# A nanobody interface with sterile alpha motif domain-containing protein 13

The starting design was a 121-residue nanobody (VHH) modelled against a largely helical surface of sterile alpha motif domain-containing protein 13, isoform X2, from Cricetidae. All structures and effects on binding were computed rather than measured. Residues are numbered sequentially along each chain, not by an antibody scheme.

Target sequence: MENGRPPDPADWAVMDVVNYFRTAGFEEQASAFQEQEIDGKSLLLMTRNDVLTGLQLKLGPALKIYEYHVKPLQTKHLKNSSS

Starting design: QVQLQESGGGLVQPGGSLRLSCAASGRISGIIAGSWFRQAPGKEREFVAVAFVILDGTFYADSVQGRFTVSRDDAKNTVYLQMNSLKPEDTAVYYCAILLLLSSGRLALYWGQGTQVTVSS

Structure prediction before any mutation:
């Protein structure tokens, strides 16, 4: 992994974010990130409320997206930034 | 260019096991996530399982939780799906979907061509 700096979500373009969520099984919901032009930096800045109410998603999928993906990605980014 | 090679499908009796493999080759800097979807005749494609490198985590559809295990071999750029306790309802074409890190720094999602799994007595 010489090119193996860990992938950093801050570098993701909008379509990278979309493809991340498509891969995660949120194909229907992934288009909302494209419609709102959420790139990686925006993803890392979203609050819980932005995800739950700002993407026009049903509550169940929005909770999973936040708890399983957005929050953990933000947490990992903060750890990587502090090092 | 990137190519995916799926293998491991087939016919199995209820209660049996199969292991699917999906190997990526080509100009790849690494796998970000590997996932499996399936499509039964007359139904929409549905998510089965995903393994993420960046979060070091796995997630499963409720219908397969506890029976299927997704895993990765990052050195071989390969994703696996171990399917145990198979049921007739698991009969479908299984597709791998691999999110790759390209040398450009972009992420690309590639789909396999599918492998048939048939669970029948």
């Amino acid at each position: 992994m010489e090119n193996g700096r860990p992938p950093d979500p801050a570098d993701w373009a909008v379509m990278d974010v979309v493809n991340y969520f498509r891969t995660a099984g949120f194909e229907e919901q992934a288009s909302a990130f494209q419609e709102q032009e959420i790139d990686g930096k925006s993803l890392l800045l979203m609050t819980r409320n932005d995800v739950l109410t700002g993407l026009q998603l049903k509550l169940g999928p929005a909770l999973k997206i936040y708890e399983y993906h957005v929050k953990p990605l933000q947490t990992k980014h903060l750890k990587n930034s502090s090092s | 260019q990137v190519q995916l090679q799926e293998s491991g499908g087939g016919l199995v009796q209820p209660g049996g096991s199969l292991r699917l493999s999906c190997a990526a080759s080509g100009r790849i800097s690494g796998i970000i996530a590997g996932s499996w979807f399936r499509q039964a005749p007359g139904k929409e494609r549905e998510f089965v399982a995903v393994a993420f490198v960046i979060l070091d985590g796995t997630f499963y559809a409720d219908s397969v939780q506890g029976r299927f295990t997704v895993s990765r071999d990052d050195a071989k750029n390969t994703v696996y799906l171990q399917m145990n306790s198979l049921k007739p309802e698991d009969t479908a074409v299984y597709y791998c979907a691999i999110l790759l890190l390209l040398s450009s720094g972009r992420l690309a999602l590639y789909w396999g061509q599918g492998t048939q799994v048939t669970v029948s007595s």

The binder's CDR3 lay along the target helix running from Asp16 to Ala24, while CDR2 reached target Pro9, Trp12, Tyr20 and the helical stretch from Tyr68 to Lys76. In CDR1, Ile32 touched target Pro7, and Ser35 hydrogen-bonded to the backbone of target Thr23. The framework also took part: Phe37 and Phe47 sat around target Gly25, and Arg45 formed a salt bridge with target Glu27.

## The CDRs around the target's Asp16–Ala24 helix

The first variant, F52L/L99K/L109E, changed binder residues that touched target Tyr20, Ala24 and His69 (Phe52), Asn19, Tyr20 and Thr23 (Leu99), and Asn19 and Arg22 (Leu109). It was far inferior by the score. No reliable pose emerged. Placing charges where leucines had packed may have been costly, although no change was isolated.

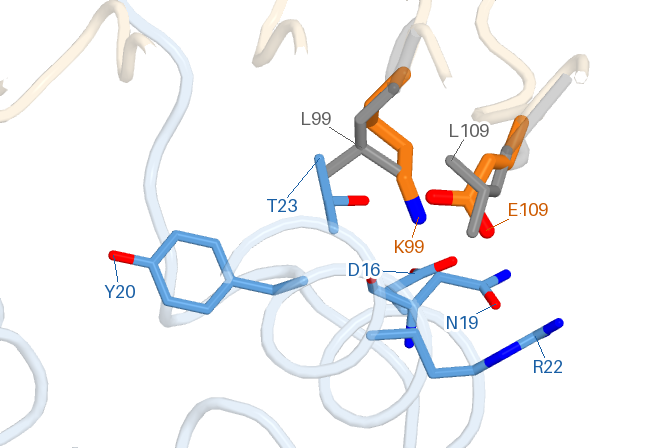
L99K/L109E overlaid on the earlier pose near target Asn19, Arg22 and Thr23, with old side chains gray, new ones orange and target residues blue. Here and below, any dashes link polar atoms that lie close in one sampled model; the text goes by what most predictions agree on, which may be fewer bonds.

F52G/I54V/L109W altered two of the same positions along with Ile54, which rested against target Pro9, Trp12, Leu73 and Lys76. Predicted binding was greatly reduced, and the binder could not be placed with confidence. Less packing at position 54 or crowding at 109 could have contributed.

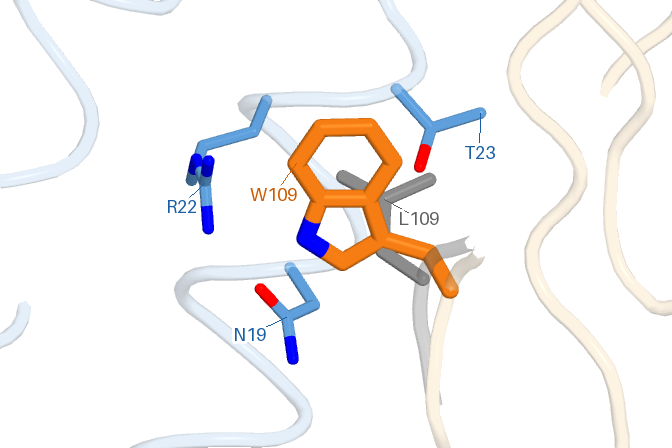
L109W overlaid on the earlier pose beside target Asn19, Arg22 and Thr23.

A33L enlarged a CDR1 residue that only grazed target Thr23. The variant strongly underperformed in silico. Leu33 reached target Tyr20, Thr23 and Ala24, but binder Phe52 lost target Tyr20, Phe37 lost target Gly25, and Val50 shifted from target Thr23 to Ala24. The leucine probably competed with its neighbors for space.

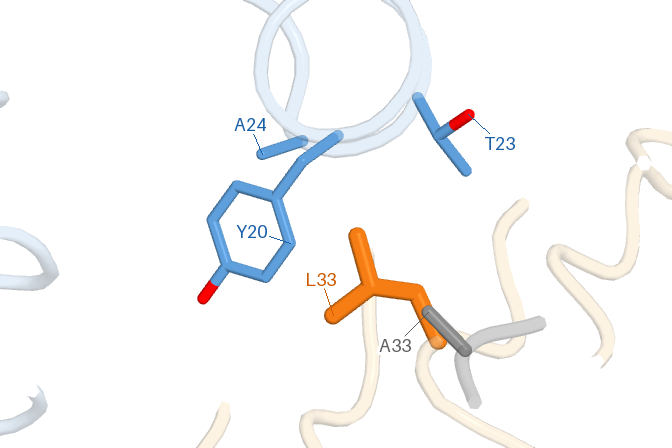
A33L with target Tyr20, Thr23 and Ala24.

L107I changed a CDR3 leucine that lay against target Trp12 and Asp16 and bonded to Asp16 through its backbone. Predicted binding was reduced. Ile107 touched target Pro7 and Asp16 but lacked the hydrogen bond and the Trp12 contact, and binder Ile32, Ile54 and Leu99 also lost packing. Branching close to the backbone may have displaced the loop.

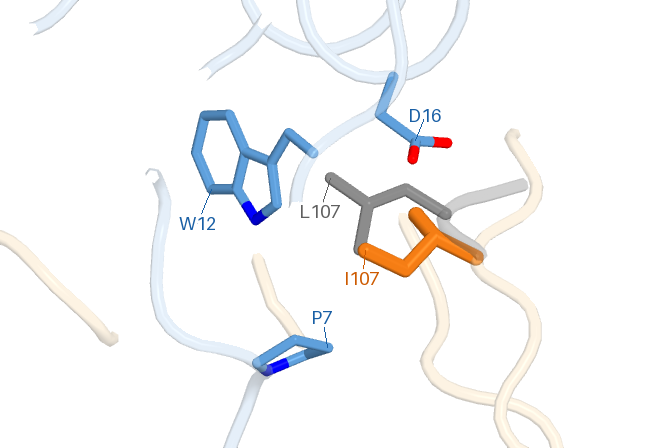
L107I with target Pro7, Trp12 and Asp16.

L100A shortened a CDR3 residue with no persistent target contact. This variant outperformed the starting design in silico and became the parent sequence. Ala100 also stayed clear of the target, but the backbone of binder Leu107 gained a hydrogen bond to target Asn19, suggesting an indirect effect on how the loop settled.

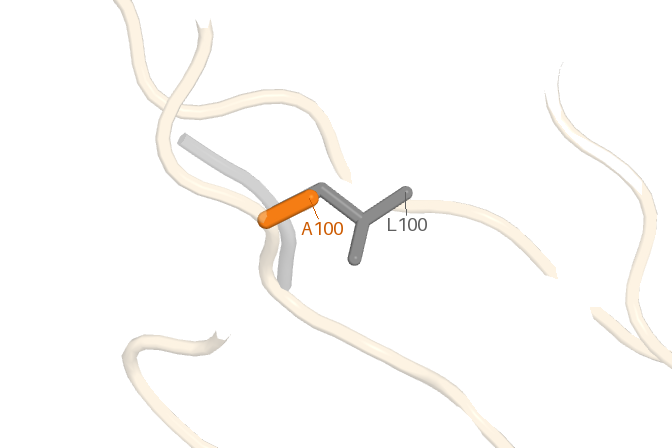
L100A, with no target residue close enough to be drawn.

G30H/I54M/L99H combined changes at Gly30, which had no stable contact, Ile54, which now touched target Pro7 as well as its earlier partners, and Leu99, on target Asn19, Tyr20 and Thr23. By the score it was far inferior to the parent sequence. No dependable pose was available to explain this, though polar histidine may have suited the packed site at 99 poorly.

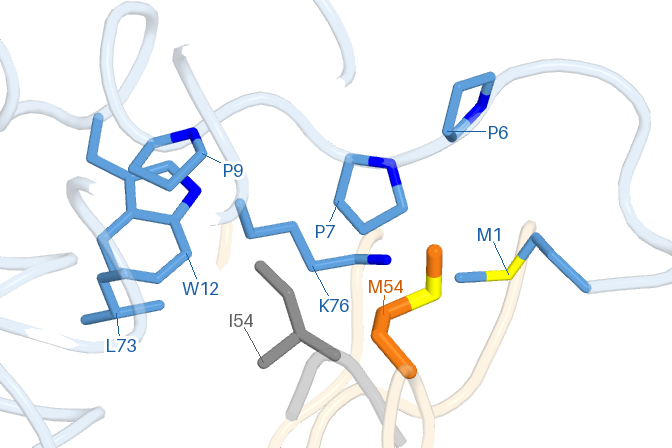
I54M overlaid on the earlier pose among target Pro7, Pro9, Trp12, Leu73 and Lys76.

R106F replaced the CDR3 arginine that formed a salt bridge with target Asp16 and a hydrogen bond to the backbone of target Asp11. Predicted binding was sharply reduced, and the pose became uncertain. Phenylalanine can make neither interaction, so this single change pointed to Arg106 as a polar anchor.

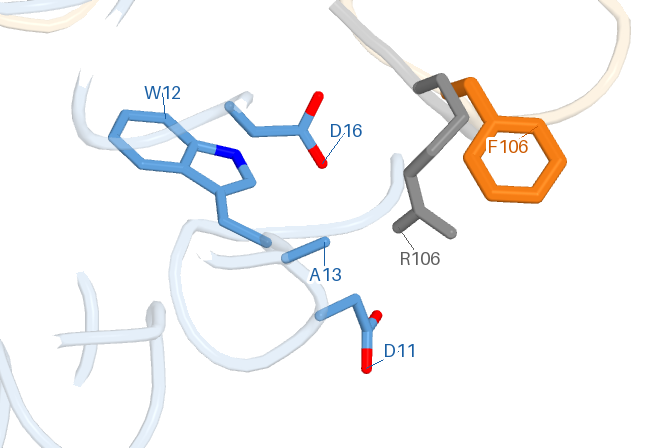
R106F with target Asp11, Trp12, Ala13 and Asp16.

## CDR1 and the CDR2 edge

F52W/L55S/L109N changed Phe52, on target Tyr20, Ala24 and His69, Leu55, on target Pro72 and Leu73, and Leu109, on target Asn19 and Arg22. It underperformed heavily in silico and yielded no convincing complex. Added bulk at 52 and the exchange of leucines for small polar residues were both plausible causes.

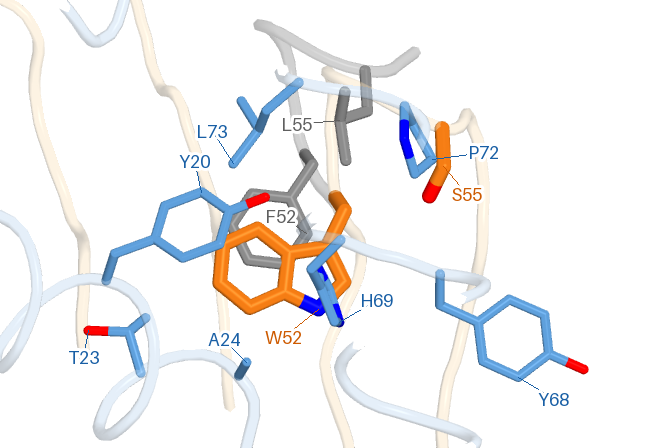
F52W/L55S with target Tyr20, Ala24, His69, Pro72 and Leu73.

A33L was next made in the parent sequence carrying Ala100, where Ala33 still only brushed target Thr23. The result was far inferior by the score. Leu33 again contacted target Tyr20, Thr23 and Ala24. Although binder Ile32 and Leu109 gained packing, Ile54 lost target Pro9 and Trp12, and Arg106 lost its bond to target Asp11. The extra bulk apparently fitted only at the expense of other contacts.

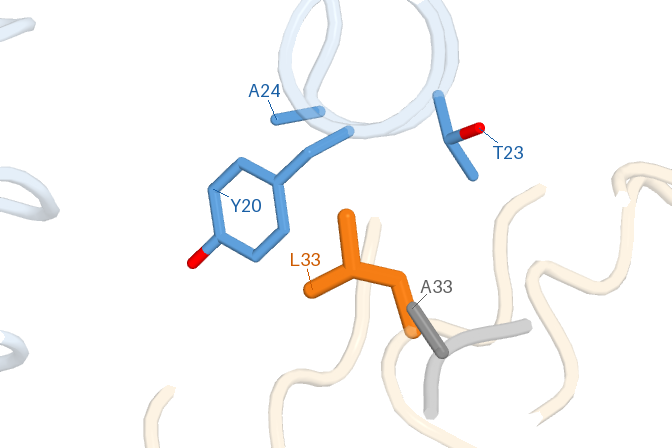
A33L beside target Tyr20, Thr23 and Ala24.

L55R put a charge in place of the leucine covering target Pro72 and Leu73. Predicted binding was much reduced. Arg55 found no lasting partner, and neighboring Ile54 lost target Pro9 and Trp12. This nonpolar patch probably offered nothing to compensate for removing water from an arginine.

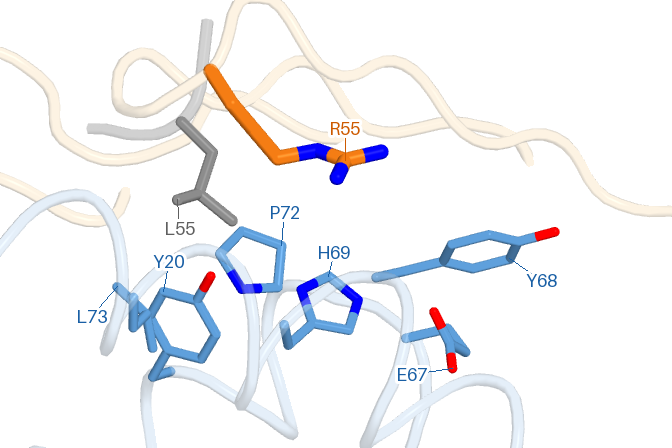
L55R with target Glu67, Tyr68, His69, Pro72 and Leu73.

S29T added a methyl group to a CDR1 serine in marginal contact with target Asn3. Predicted binding was essentially unchanged, and the parent sequence was retained. Thr29 made no steady contact, as suited a peripheral position.

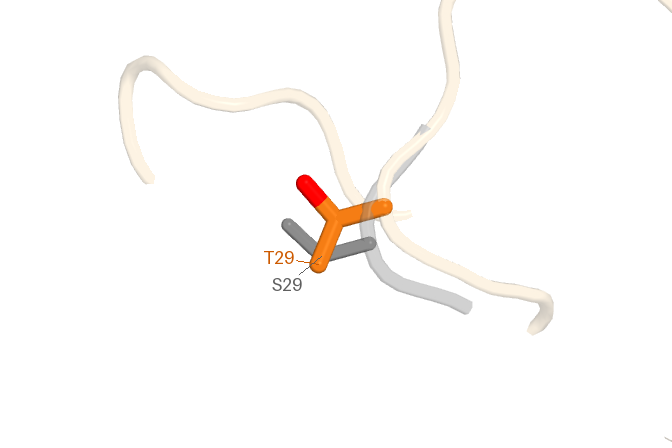
S29T, with no target residue near enough to be drawn.

## CDR3 side chains and backbone

L99H/R106I/L107M changed Leu99, on target Asn19, Tyr20 and Thr23, Arg106, bonded to target Asp11 and Asp16, and Leu107, which engaged target Trp12, Asp16 and Asn19. The variant was far inferior by the score, with no reliable pose. Loss of the arginine might have sufficed, given R106F, but the other changes could not be excluded.

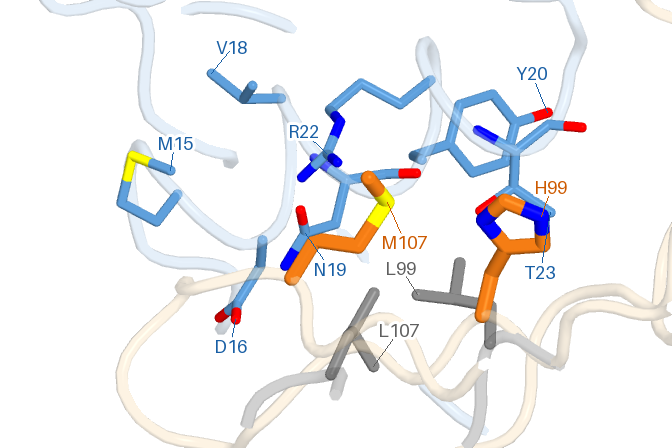
L99H/L107M overlaid on the earlier pose near target Asp16, Asn19, Tyr20 and Thr23.

L109P replaced the leucine lying across target Asn19 and Arg22. It underperformed the parent sequence in silico. Pro109 reached only Asn19, and binder Leu107 lost its backbone bond to that residue. Proline's shorter reach and constrained backbone may both have mattered.

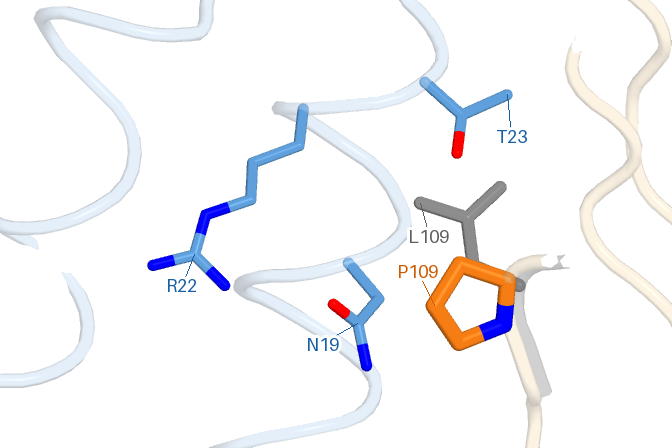
L109P with target Asn19, Arg22 and Thr23.

L107P changed the leucine that touched target Trp12 and Asp16 and made backbone hydrogen bonds to target Asp16 and Asn19. Predicted binding was greatly reduced. Pro107 kept the packing but neither bond, while binder Ile54 lost target Trp12 and Arg106 lost its bond to target Asp11. Since proline lacks an amide hydrogen, the result suggested that packing could not substitute for backbone bonding here.

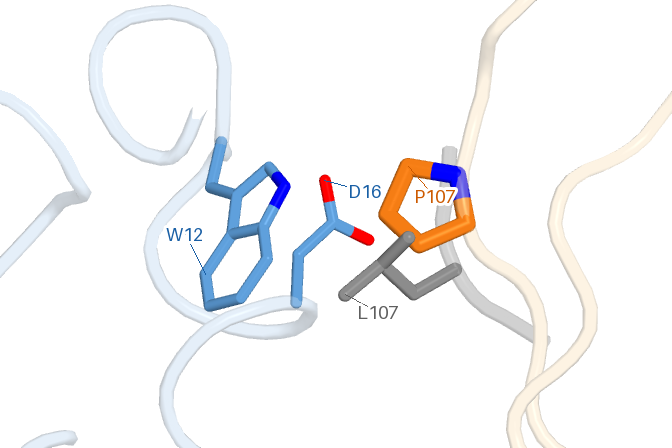
L107P with target Trp12 and Asp16.

## The surface around target Tyr20 and His69

L55F introduced an aromatic ring where leucine met target Pro72 and Leu73. The variant was about level with the parent sequence by the score and was not carried forward. Phe55 kept both partners, although binder Ile54 lost target Lys76. Taken with L55R, this implied that nonpolar character mattered more than exact shape.

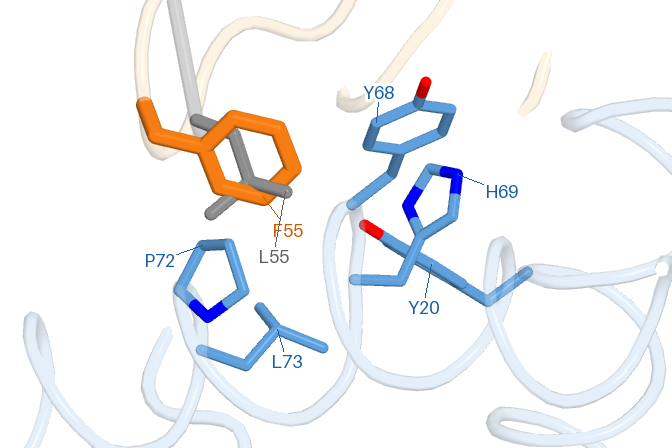
L55F with target Tyr20, His69, Pro72 and Leu73.

F52S removed the CDR2 ring that contacted target Tyr20, Ala24 and His69. Predicted binding was improved, and this variant became the parent sequence. Ser52 scarcely reached target Tyr20, and binder Leu107 lost its bond to target Asn19, so the contacts did not explain the gain. Relief of crowding was one possibility. The earlier combinations containing F52L or F52G may therefore have suffered from their other changes.

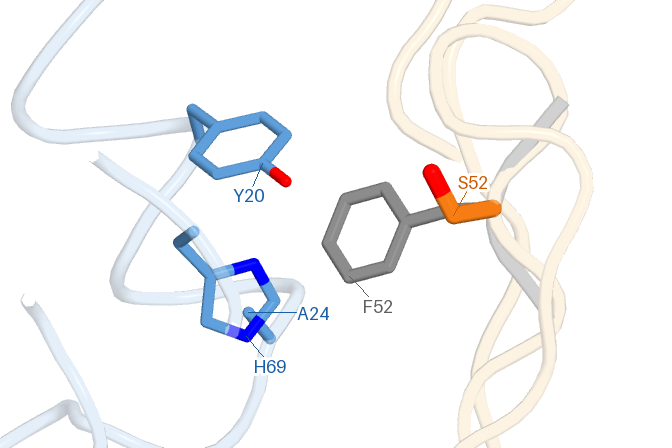
F52S with target Tyr20, Ala24 and His69.

L107R replaced the leucine that still rested on target Trp12 and Asp16, with a backbone bond to the latter. It underperformed by a wide margin in silico. The binder adopted a different pose, in which Arg107 hydrogen-bonded to target Tyr20, His69 and the Tyr68 backbone and lay against Tyr20 and Leu73. These contacts apparently did not compensate for the original arrangement. Like isoleucine and proline, arginine lost the backbone bond to target Asp16.

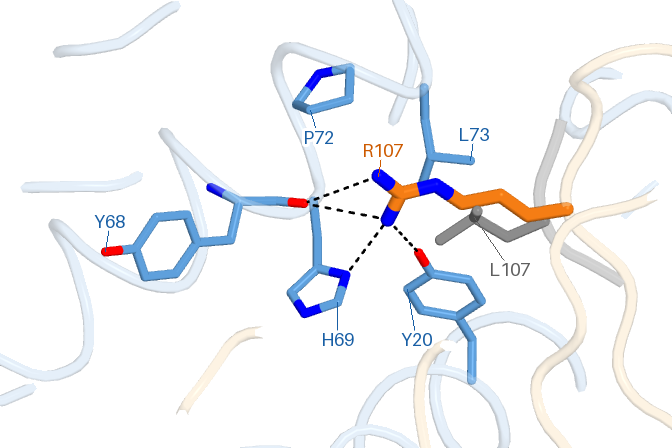
L107R with target Tyr20, Tyr68, His69 and Leu73, the old binder overlaid on the new pose.

I31M/A33L/G57A changed Ala33, at the edge of target Thr23, together with Ile31 and Gly57, which had no stable contacts. The variant was superior by the score and was retained. Leu33 packed against target Tyr20, Thr23 and Ala24, Met31 and Ala57 remained without steady partners, and the only contact lost was between binder Val50 and target Ala24. Because Phe52 had also occupied target Tyr20 and Ala24, its replacement by serine plausibly made room for the leucine. The contributions of the three changes were not separated, however.

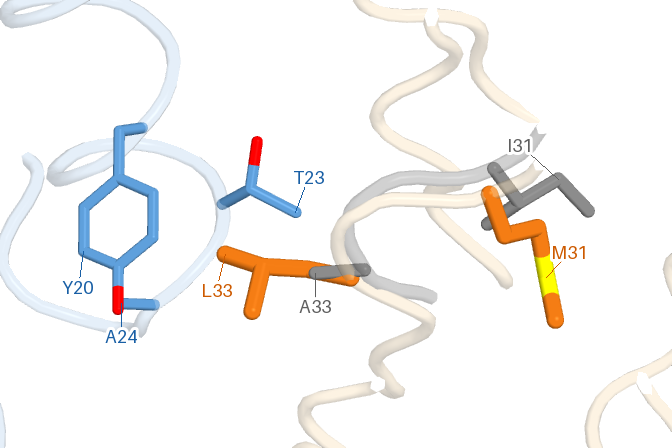
I31M/A33L with target Tyr20, Thr23 and Ala24.

## The complete interface

The best design carried I31M/A33L/F52S/G57A/L100A. It was far superior to the starting design by the score, and its interface was predicted with confidence.

Final design: QVQLQESGGGLVQPGGSLRLSCAASGRISGMILGSWFRQAPGKEREFVAVASVILDATFYADSVQGRFTVSRDDAKNTVYLQMNSLKPEDTAVYYCAILALLSSGRLALYWGQGTQVTVSS

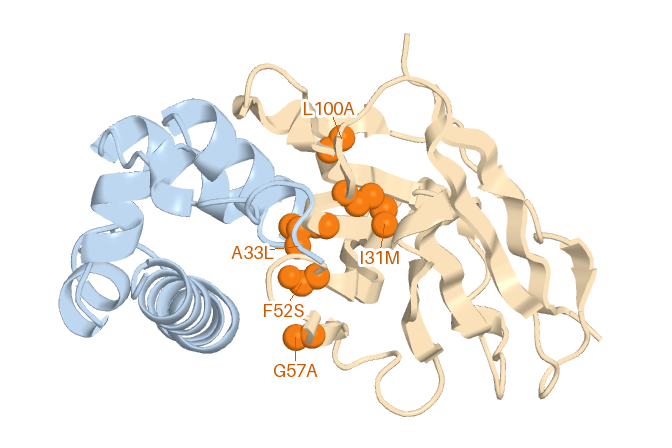
The final complex, with the target pale blue, the binder pale orange and side chains that differ from the start as orange spheres.

The predictions favored a binder with a polar anchor at target Asp11 and Asp16, supplied by Arg106 and the backbone of Leu107. Around it they favored nonpolar packing: Leu99 and Leu109 along target Asn19 to Thr23, Ile54 against target Pro7, Pro9, Trp12 and Leu73, and leucine or phenylalanine at 55 on target Pro72 and Leu73. Positions 54 and 99 were changed only in combinations, so their preferences were less certain. The bonds from binder Ser35 to target Thr23 and from binder Arg45 to target Glu27 persisted but were untested, as was a possible repulsion between binder Glu44 and target Glu28 in the final design.

Near target Tyr20 and Ala24, the predictions favored a single bulky residue between positions 33 and 52, with Leu33 and Ser52 in the best design. They also favored alanine over leucine at 100, away from the contact surface. They disfavored Leu33 alongside Phe52, arginine at 55, loss of Arg106, proline at 109, and every tested replacement of Leu107.